# Side chains at the interface of a sarcosine oxidase minibinder

Our target is the gamma subunit of heterotetrameric sarcosine oxidase from Rhodobacterales: MAELIAKSPAHGLVPVETAGARLTEAPLAPIWSIAPLRGKTEAVSDALEQGHGLPFPAPGTLHAFQGVRIAWSGLDQAFLMGASPAPELSRDAALSDQSDGWAHMILEGSAARAVLARLVPIDLAPAACPPGSARRTLLGHMHTLILHPGGDRFELLVFRSMAETAVHEVARAMTAVAARAAIGD

Our starting design is a 94-residue minibinder: GRIVRWRFTVYNVNTGEVLVLEFRAPESVRDLAPDPDATYTVEEAFEFARRILNDDLVDDEDDDKEHKRNRKDAKRFLDKAPPGSRFVLILQNI

Predicted starting complex, target first:
Amino acid sequence: MAELIAKSPAHGLVPVETAGARLTEAPLAPIWSIAPLRGKTEAVSDALEQGHGLPFPAPGTLHAFQGVRIAWSGLDQAFLMGASPAPELSRDAALSDQSDGWAHMILEGSAARAVLARLVPIDLAPAACPPGSARRTLLGHMHTLILHPGGDRFELLVFRSMAETAVHEVARAMTAVAARAAIGD
Amino acid sequence: GRIVRWRFTVYNVNTGEVLVLEFRAPESVRDLAPDPDATYTVEEAFEFARRILNDDLVDDEDDDKEHKRNRKDAKRFLDKAPPGSRFVLILQNI
Repeated sequence: MAELIAKSPAHGLVPVETAGARLTEAPLAPIWSIAPLRGKTEAVSDALEQGHGLPFPAPGTLHAFQGVRIAWSGLDQAFLMGASPAPELSRDAALSDQSDGWAHMILEGSAARAVLARLVPIDLAPAACPPGSARRTLLGHMHTLILHPGGDRFELLVFRSMAETAVHEVARAMTAVAARAAIGD
Repeated sequence: GRIVRWRFTVYNVNTGEVLVLEFRAPESVRDLAPDPDATYTVEEAFEFARRILNDDLVDDEDDDKEHKRNRKDAKRFLDKAPPGSRFVLILQNI
């Protein structure tokens, strides 16, 4: 009897590499939404610190520590990535397993900002998007959560059903940026 | 002086780990700002955190509690950094 193996959202579509940019898929890992109940954000942050070493994120921020991340994902909501939430969090927060709902890609390299500038309507320059930034925005016409831990690395979360479209749009932008750079030399 | 909101970001260049701390403190905290274009050792990052997150900068109980929590978080983050780690430190008035 053949064993069925689940494929990642971008299986067979990555890596994509052009001059100055590389698009890959993050290793599969838990993704959980954490939404503190009214008035409970401090208690949730204390529990997150105790269980994961991470605070509940201020708006627009991302924290990453020892393989676990927490990112602001919207009003009174965060995504915990890389671990399942400590059980104590359920006392003061609504928890939802989002792991199968998202495709998680990584765009990195000296051209990454130029690539995203063709697709994303917000300013990703270092002054506007410093290390530890999380941005809920659009990638083309697709809803996305963009995470910038630092350096030349950007992580793109889109709905799982949009994985192929996202890769094709980013790859097309990567090709365009690489072509323009070759002309400018 | 005037109390405003600050954001202090600690980014480990070598590991990609990042901590972002928000707090209230006087406008004069700007004088303690690191150079955002430099990298720092763990000892230098500790010293910046110690000065920026100092309890003596605020006298409100909620602000004092916030500073204590932030110092605990910064200490944990920096204590766990691998030897030889380099840091980008950013202080922003928000």

Let's look at the site. The binder's second strand pairs with the target strand running from Leu62 to Phe65. On one side, its first and third strands meet target loops around Pro131 and Pro149. On the other, its third helix faces the target's Phe65 and an acidic helix bearing Glu42, Asp46 and Glu49.

All the structures and binding effects we discuss are computed, not measured. Each mutant is made from the best design so far, which we call the parent.

## 1. R76I + Q92I

Binder Arg76, in the third helix, rests against target Gly53 and Phe65, while Gln92, in the third strand, grazes target Ala127 and Pro130. Both become isoleucine. In silico, affinity falls far below the parent's.

No reliable bound arrangement emerges. Losing arginine's long reach may matter, but we cannot separate the two mutations.

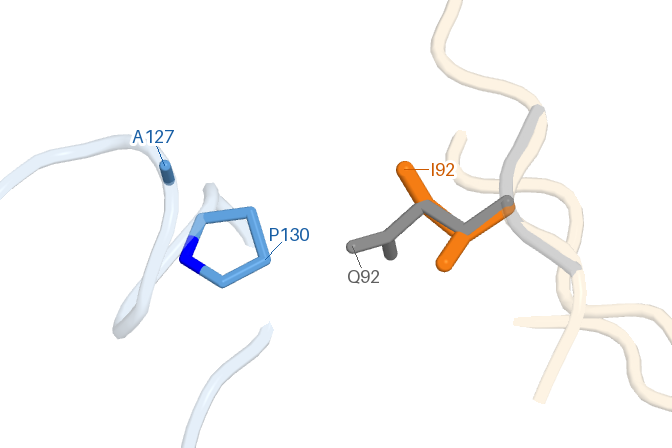
Q92I is overlaid on the parent's pose near target Ala127 and Pro130, with the old side chain gray, the new one orange and target residues blue. The close-ups each come from a single predicted structure, whose polar contacts are dashed; a bond that most other predictions lack is treated as absent in the text.

## 2. K72R + K80A

Of these two binder lysines, Lys72 has no steady partner and Lys80 lies against target Phe65. With both mutations in place, the binder is predicted to bind better, and this becomes the parent.

Arg72 forms a salt bridge with target Glu49, and little Ala80 still reaches Phe65. The new charge pair is a plausible reason, though either mutation could contribute.

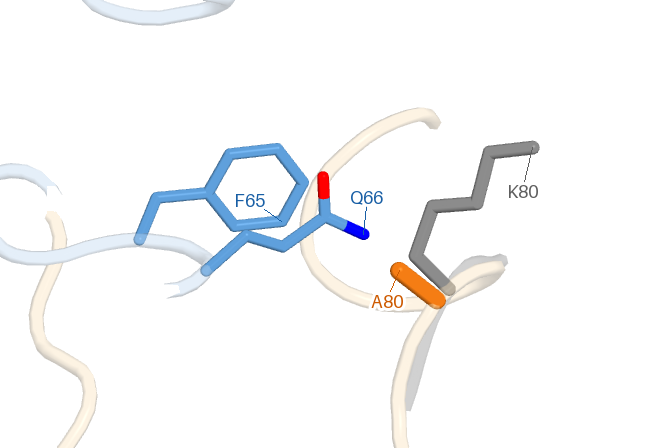
K80A is shown beside target Phe65 and Gln66.

## 3. E17D + E22D

Now two binder glutamates each lose a methylene. Glu17 touches target Ala64 and Phe65 and hydrogen-bonds to the Gln66 backbone, while Glu22 contacts target Ala58. Swap in the aspartates and we get a stronger predicted binder, which we carry forward.

Asp17 keeps the same partners, and Asp22 only brushes Ala58. A few contacts elsewhere disappear, so the contacts do not explain the gain.

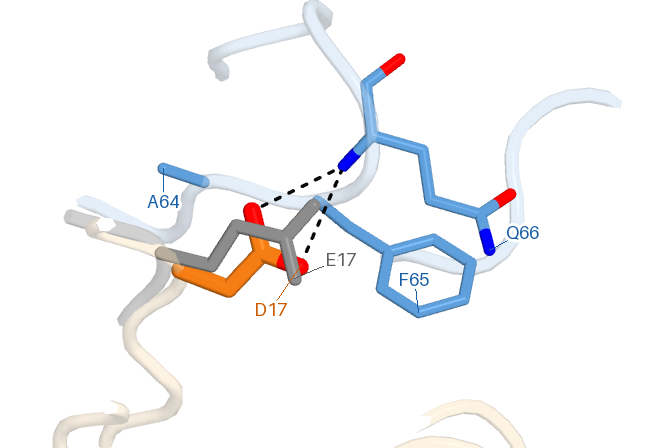
E17D is shown with target Ala64, Phe65 and Gln66.

## 4. D73K

Binder Asp73 sits near target Glu49, acid beside acid. Introducing lysine leaves the computed affinity about the same, and the parent stays.

Lys73 does lie against Glu49 and form a salt bridge, but binder Leu19 loses target Pro55 and His63. Perhaps these changes cancel, or perhaps a charge pair here barely repays the cost of shedding water.

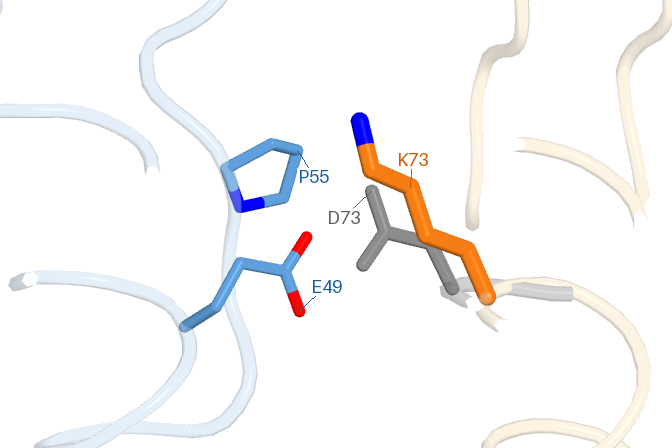
D73K is shown with target Glu49 and Pro55.

## 5. I90T

Ile90, on the binder's third strand, leans on target Pro131. Threonine keeps the branching but is smaller and more polar. From the modelling, we would expect this mutant to bind about as tightly as the parent, which we keep.

Thr90 only skims target Pro130 and Pro131, while binder Gln92 gains a hydrogen bond to the backbone of target Ala127. Close packing at position 90 seems dispensable.

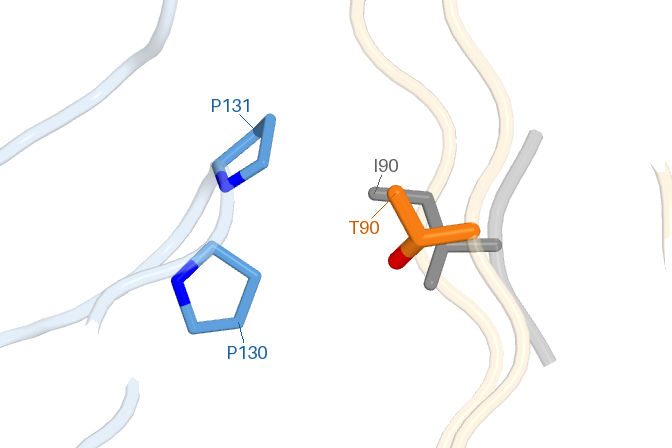
I90T is shown next to target Pro130 and Pro131.

## 6. D22E + R72V

In the parent, binder Asp22 grazes target Ala58, and Arg72 bridges to both Asp46 and Glu49 of the target. In silico, the mutant's affinity declines.

Glu22 settles against Ala58 again, but Val72 finds no lasting partner. The lost salt bridges are the likelier cause, since valine is short and uncharged, although neither mutation is tested alone.

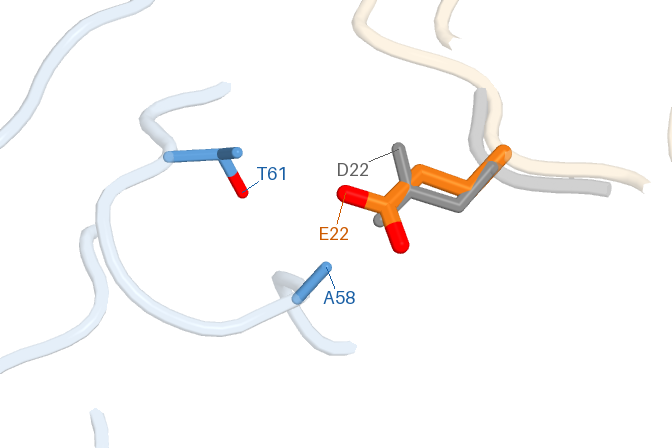
D22E is shown with target Ala58 and Thr61.

## 7. Y11S + Q92I

Tyr11, on the binder's first strand, spans target Pro131, Pro149 and Gly150, and binder Gln92 lightly touches target Ala127 and Pro130. With these mutations in place, predicted binding is far worse.

Ile92 meets Pro130, but Ser11 hardly reaches Pro131, and binder Val18 loses target His63, Pro131 and Gly132. The ring may both cover the loops and steady its neighbor, though Q92I could share the blame.

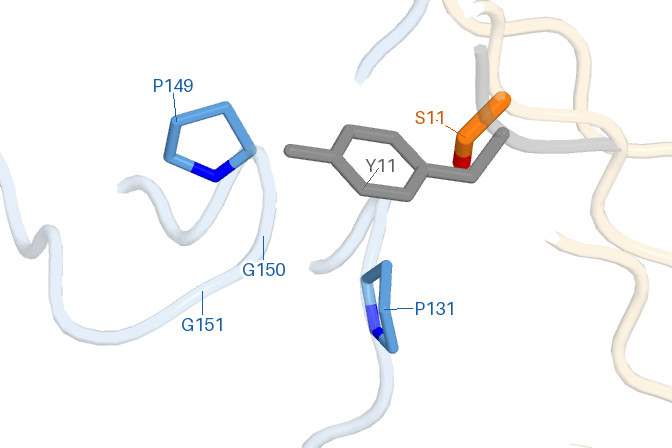
Y11S is shown among target Pro131, Pro149, Gly150 and Gly151.

## 8. D17S

Recall that binder Asp17 contacts target Ala64 and Phe65 and hydrogen-bonds to the Gln66 backbone. Swap in serine and the design ends up a far weaker binder in the prediction.

We get no trustworthy complex to inspect. Serine can make hydrogen bonds, but it may lack the reach or the carboxylate that lets both aspartate and glutamate engage that backbone.

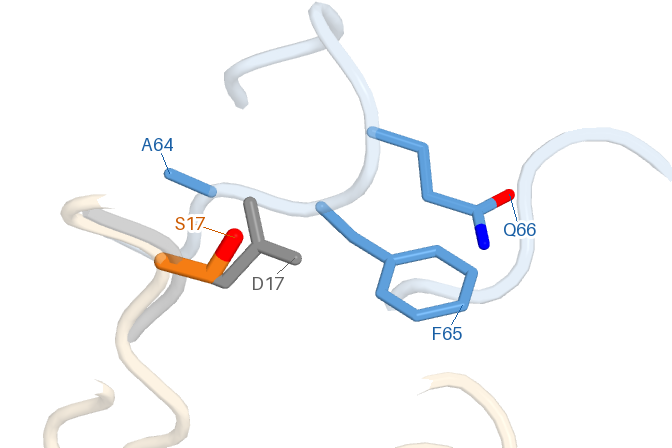
D17S is overlaid on the parent's pose beside target Ala64, Phe65 and Gln66.

## 9. G16E

Binder Gly16 makes only glancing contact with target Ala64 and Pro149. Introducing glutamate leaves the modelled affinity essentially unchanged, so glycine stays.

Glu16 forms a salt bridge with target Arg153. There seems to be room for a side chain here, but as with Lys73, an added charge pair need not bring a net gain.

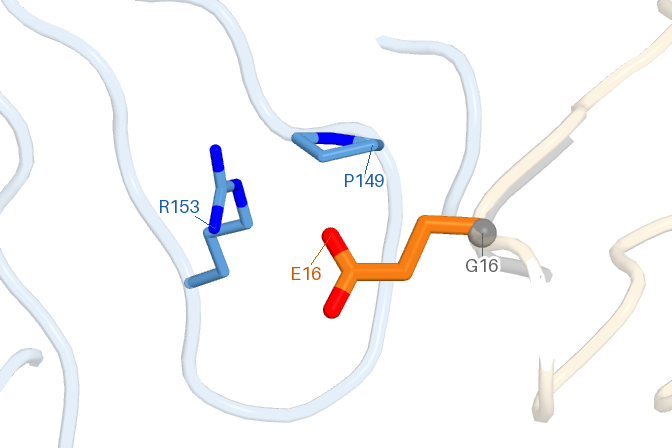
G16E is shown with target Pro149 and Arg153.

## 10. V20M

Binder Val20 nestles against target Thr61 and Gly132, with a backbone hydrogen bond to target His63. We would expect the methionine mutant to bind far more weakly than the parent.

It cannot be placed on the target with confidence. Short, branched valine favors a strand, whereas the longer methionine may crowd this spot and disturb the pairing.

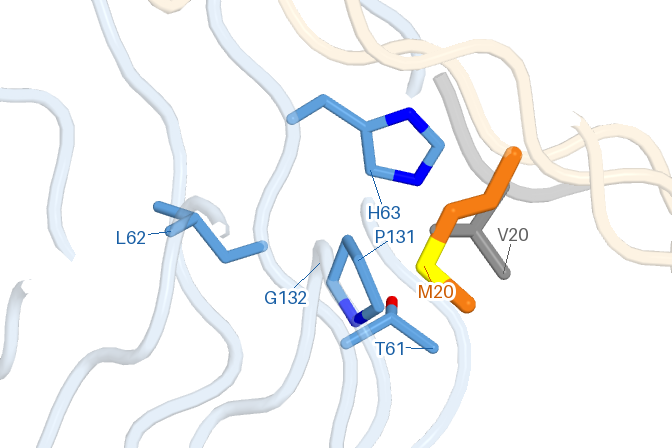
V20M is overlaid on the parent's pose among target Thr61, Leu62, His63, Pro131 and Gly132.

## 11. Y11W

We return to binder Tyr11, lying across target Pro131, Pro149 and Gly150, and give it a larger ring system. In silico, affinity is on par with the parent's, and we keep tyrosine.

Trp11 covers target Pro131, Gly150 and Gly151. Aromatic faces sit well on prolines and glycine backbones, which may be why either residue serves.

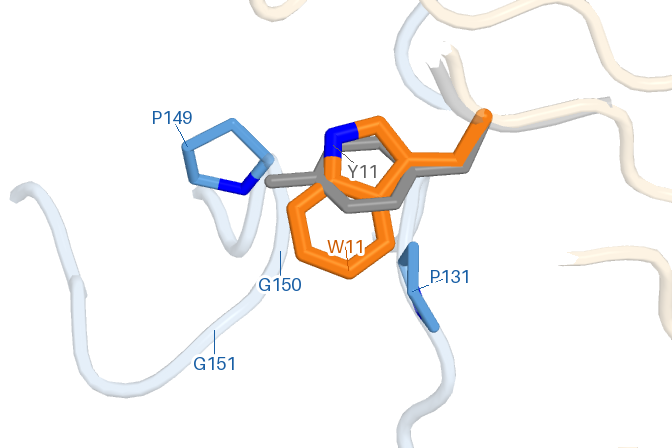
Y11W is shown with target Pro131, Pro149, Gly150 and Gly151.

## 12. Y11T + V18L

Here that loop-covering tyrosine changes along with binder Val18, which touches target His63, Ala64, Pro131, Gly132 and Pro149 and pairs with the Ala64 backbone. With both mutations in place, the design is predicted to bind far worse.

Thr11 scarcely meets Pro131. Leu18 keeps the backbone bond and picks up target Leu62, but loses His63 and both prolines. Either the missing ring or a poorly fitting leucine could be responsible.

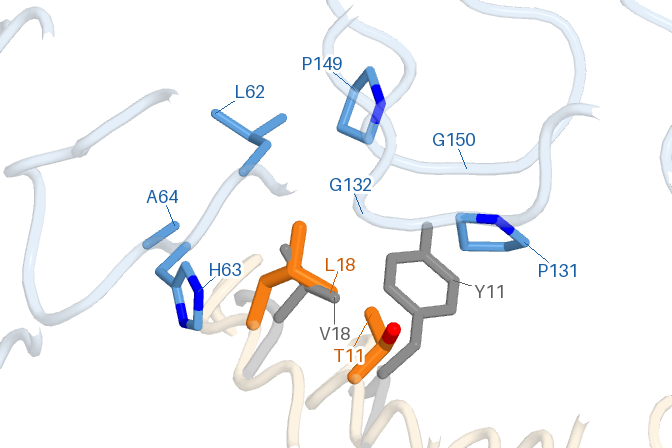
Y11T + V18L is shown with target Leu62, His63, Ala64, Pro131, Gly132, Pro149 and Gly150.

## 13. V18D

This time binder Val18 changes alone, in its seat between the target's strand and proline-bearing loops. Swap in aspartate and we have a much weaker predicted binder.

No dependable pose results. Burying a charge in this largely nonpolar space is probably costly, and aspartate is also a poor strand former.

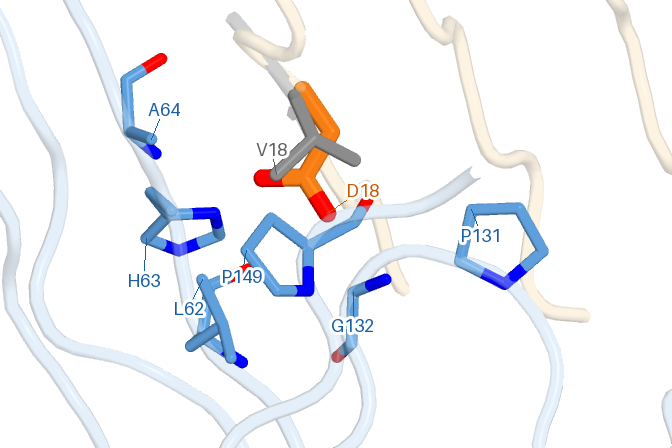
V18D is overlaid on the parent's pose among target Leu62, His63, Ala64, Pro131, Gly132 and Pro149.

## 14. D73Y

Binder Asp73 still faces the like charge of target Glu49. Introducing tyrosine increases the computed affinity, giving us a new parent.

Tyr73 lies against target Glu49 and Pro55 and hydrogen-bonds to target Ser45. Lysine also removed the repulsion, without a gain, so the benefit probably comes from the ring's packing and the added hydrogen bond.

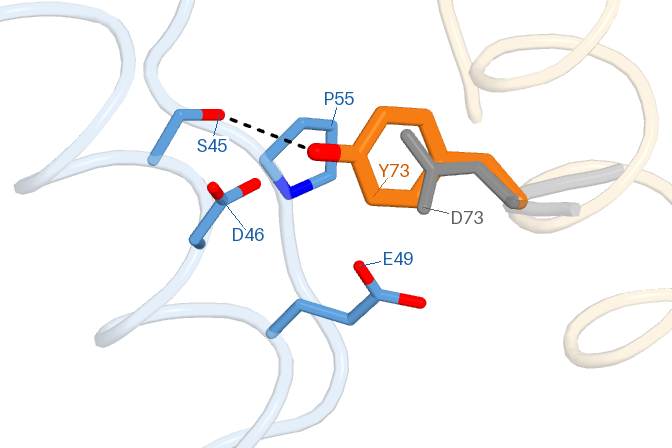
D73Y is shown with target Ser45, Asp46, Glu49 and Pro55.

## 15. D17P + L19S

Both mutations fall on the binder's pairing strand. Asp17 engages target Ala64, Phe65 and Gln66, and Leu19 rests on target Pro55 and His63. We would expect this mutant to bind far more weakly than the parent.

Pro17 just brushes Ala64, without the Gln66 hydrogen bond, and Ser19 hardly reaches His63. Proline may distort the strand while serine gives up nonpolar surface, but we cannot apportion the loss.

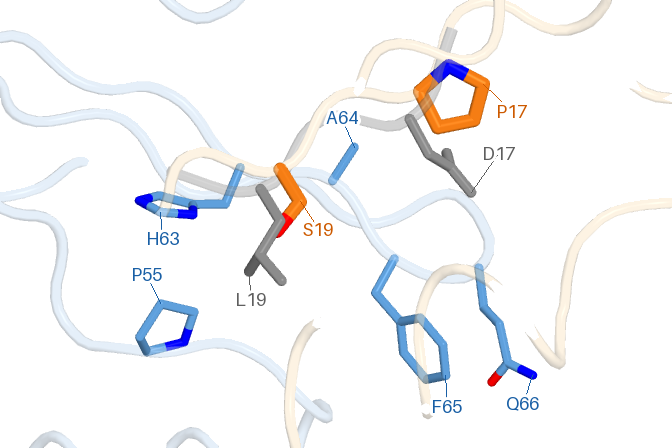
D17P + L19S is shown with target Pro55, His63, Ala64, Phe65 and Gln66.

## What this target wants

The best design is mutant 14, which carries E17D + E22D + K72R + D73Y + K80A. It has a confidently modelled interface and is predicted to bind far better than the start.

Here is its sequence: GRIVRWRFTVYNVNTGDVLVLDFRAPESVRDLAPDPDATYTVEEAFEFARRILNDDLVDDEDDDKEHKRNRRYAKRFLDAAPPGSRFVLILQNI

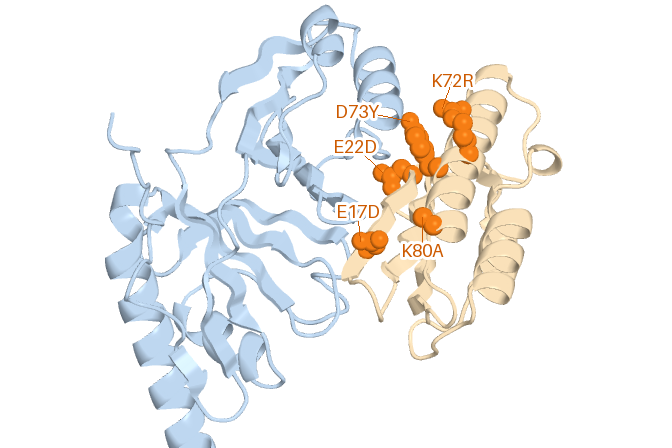
The whole final complex is shown with the target pale blue, the binder pale orange and the side chains that differ from the start as orange spheres.

The predictions favor a closely fitted binder strand paired with target His63 and Ala64. That means compact valines at binder positions 18 and 20, a carboxylate at 17, and probably a nonpolar residue such as leucine at 19. Beside it, they favor an aromatic ring at 11, tyrosine or tryptophan, to cover the target's loops.

On the binder's third helix, they favor tyrosine at 73 and probably arginine at 72 facing the target's acids, though the evidence for arginine comes from paired mutations. Arg76 is prudent to keep, with the same caveat.

Binder positions 16 and 90 tolerate the substitutions we have seen. The predictions argue against a charge like aspartate's at 18, a longer side chain at 20, serine at 17 and, less certainly, small polar residues at 11. They also caution against counting on a new salt bridge alone to improve binding.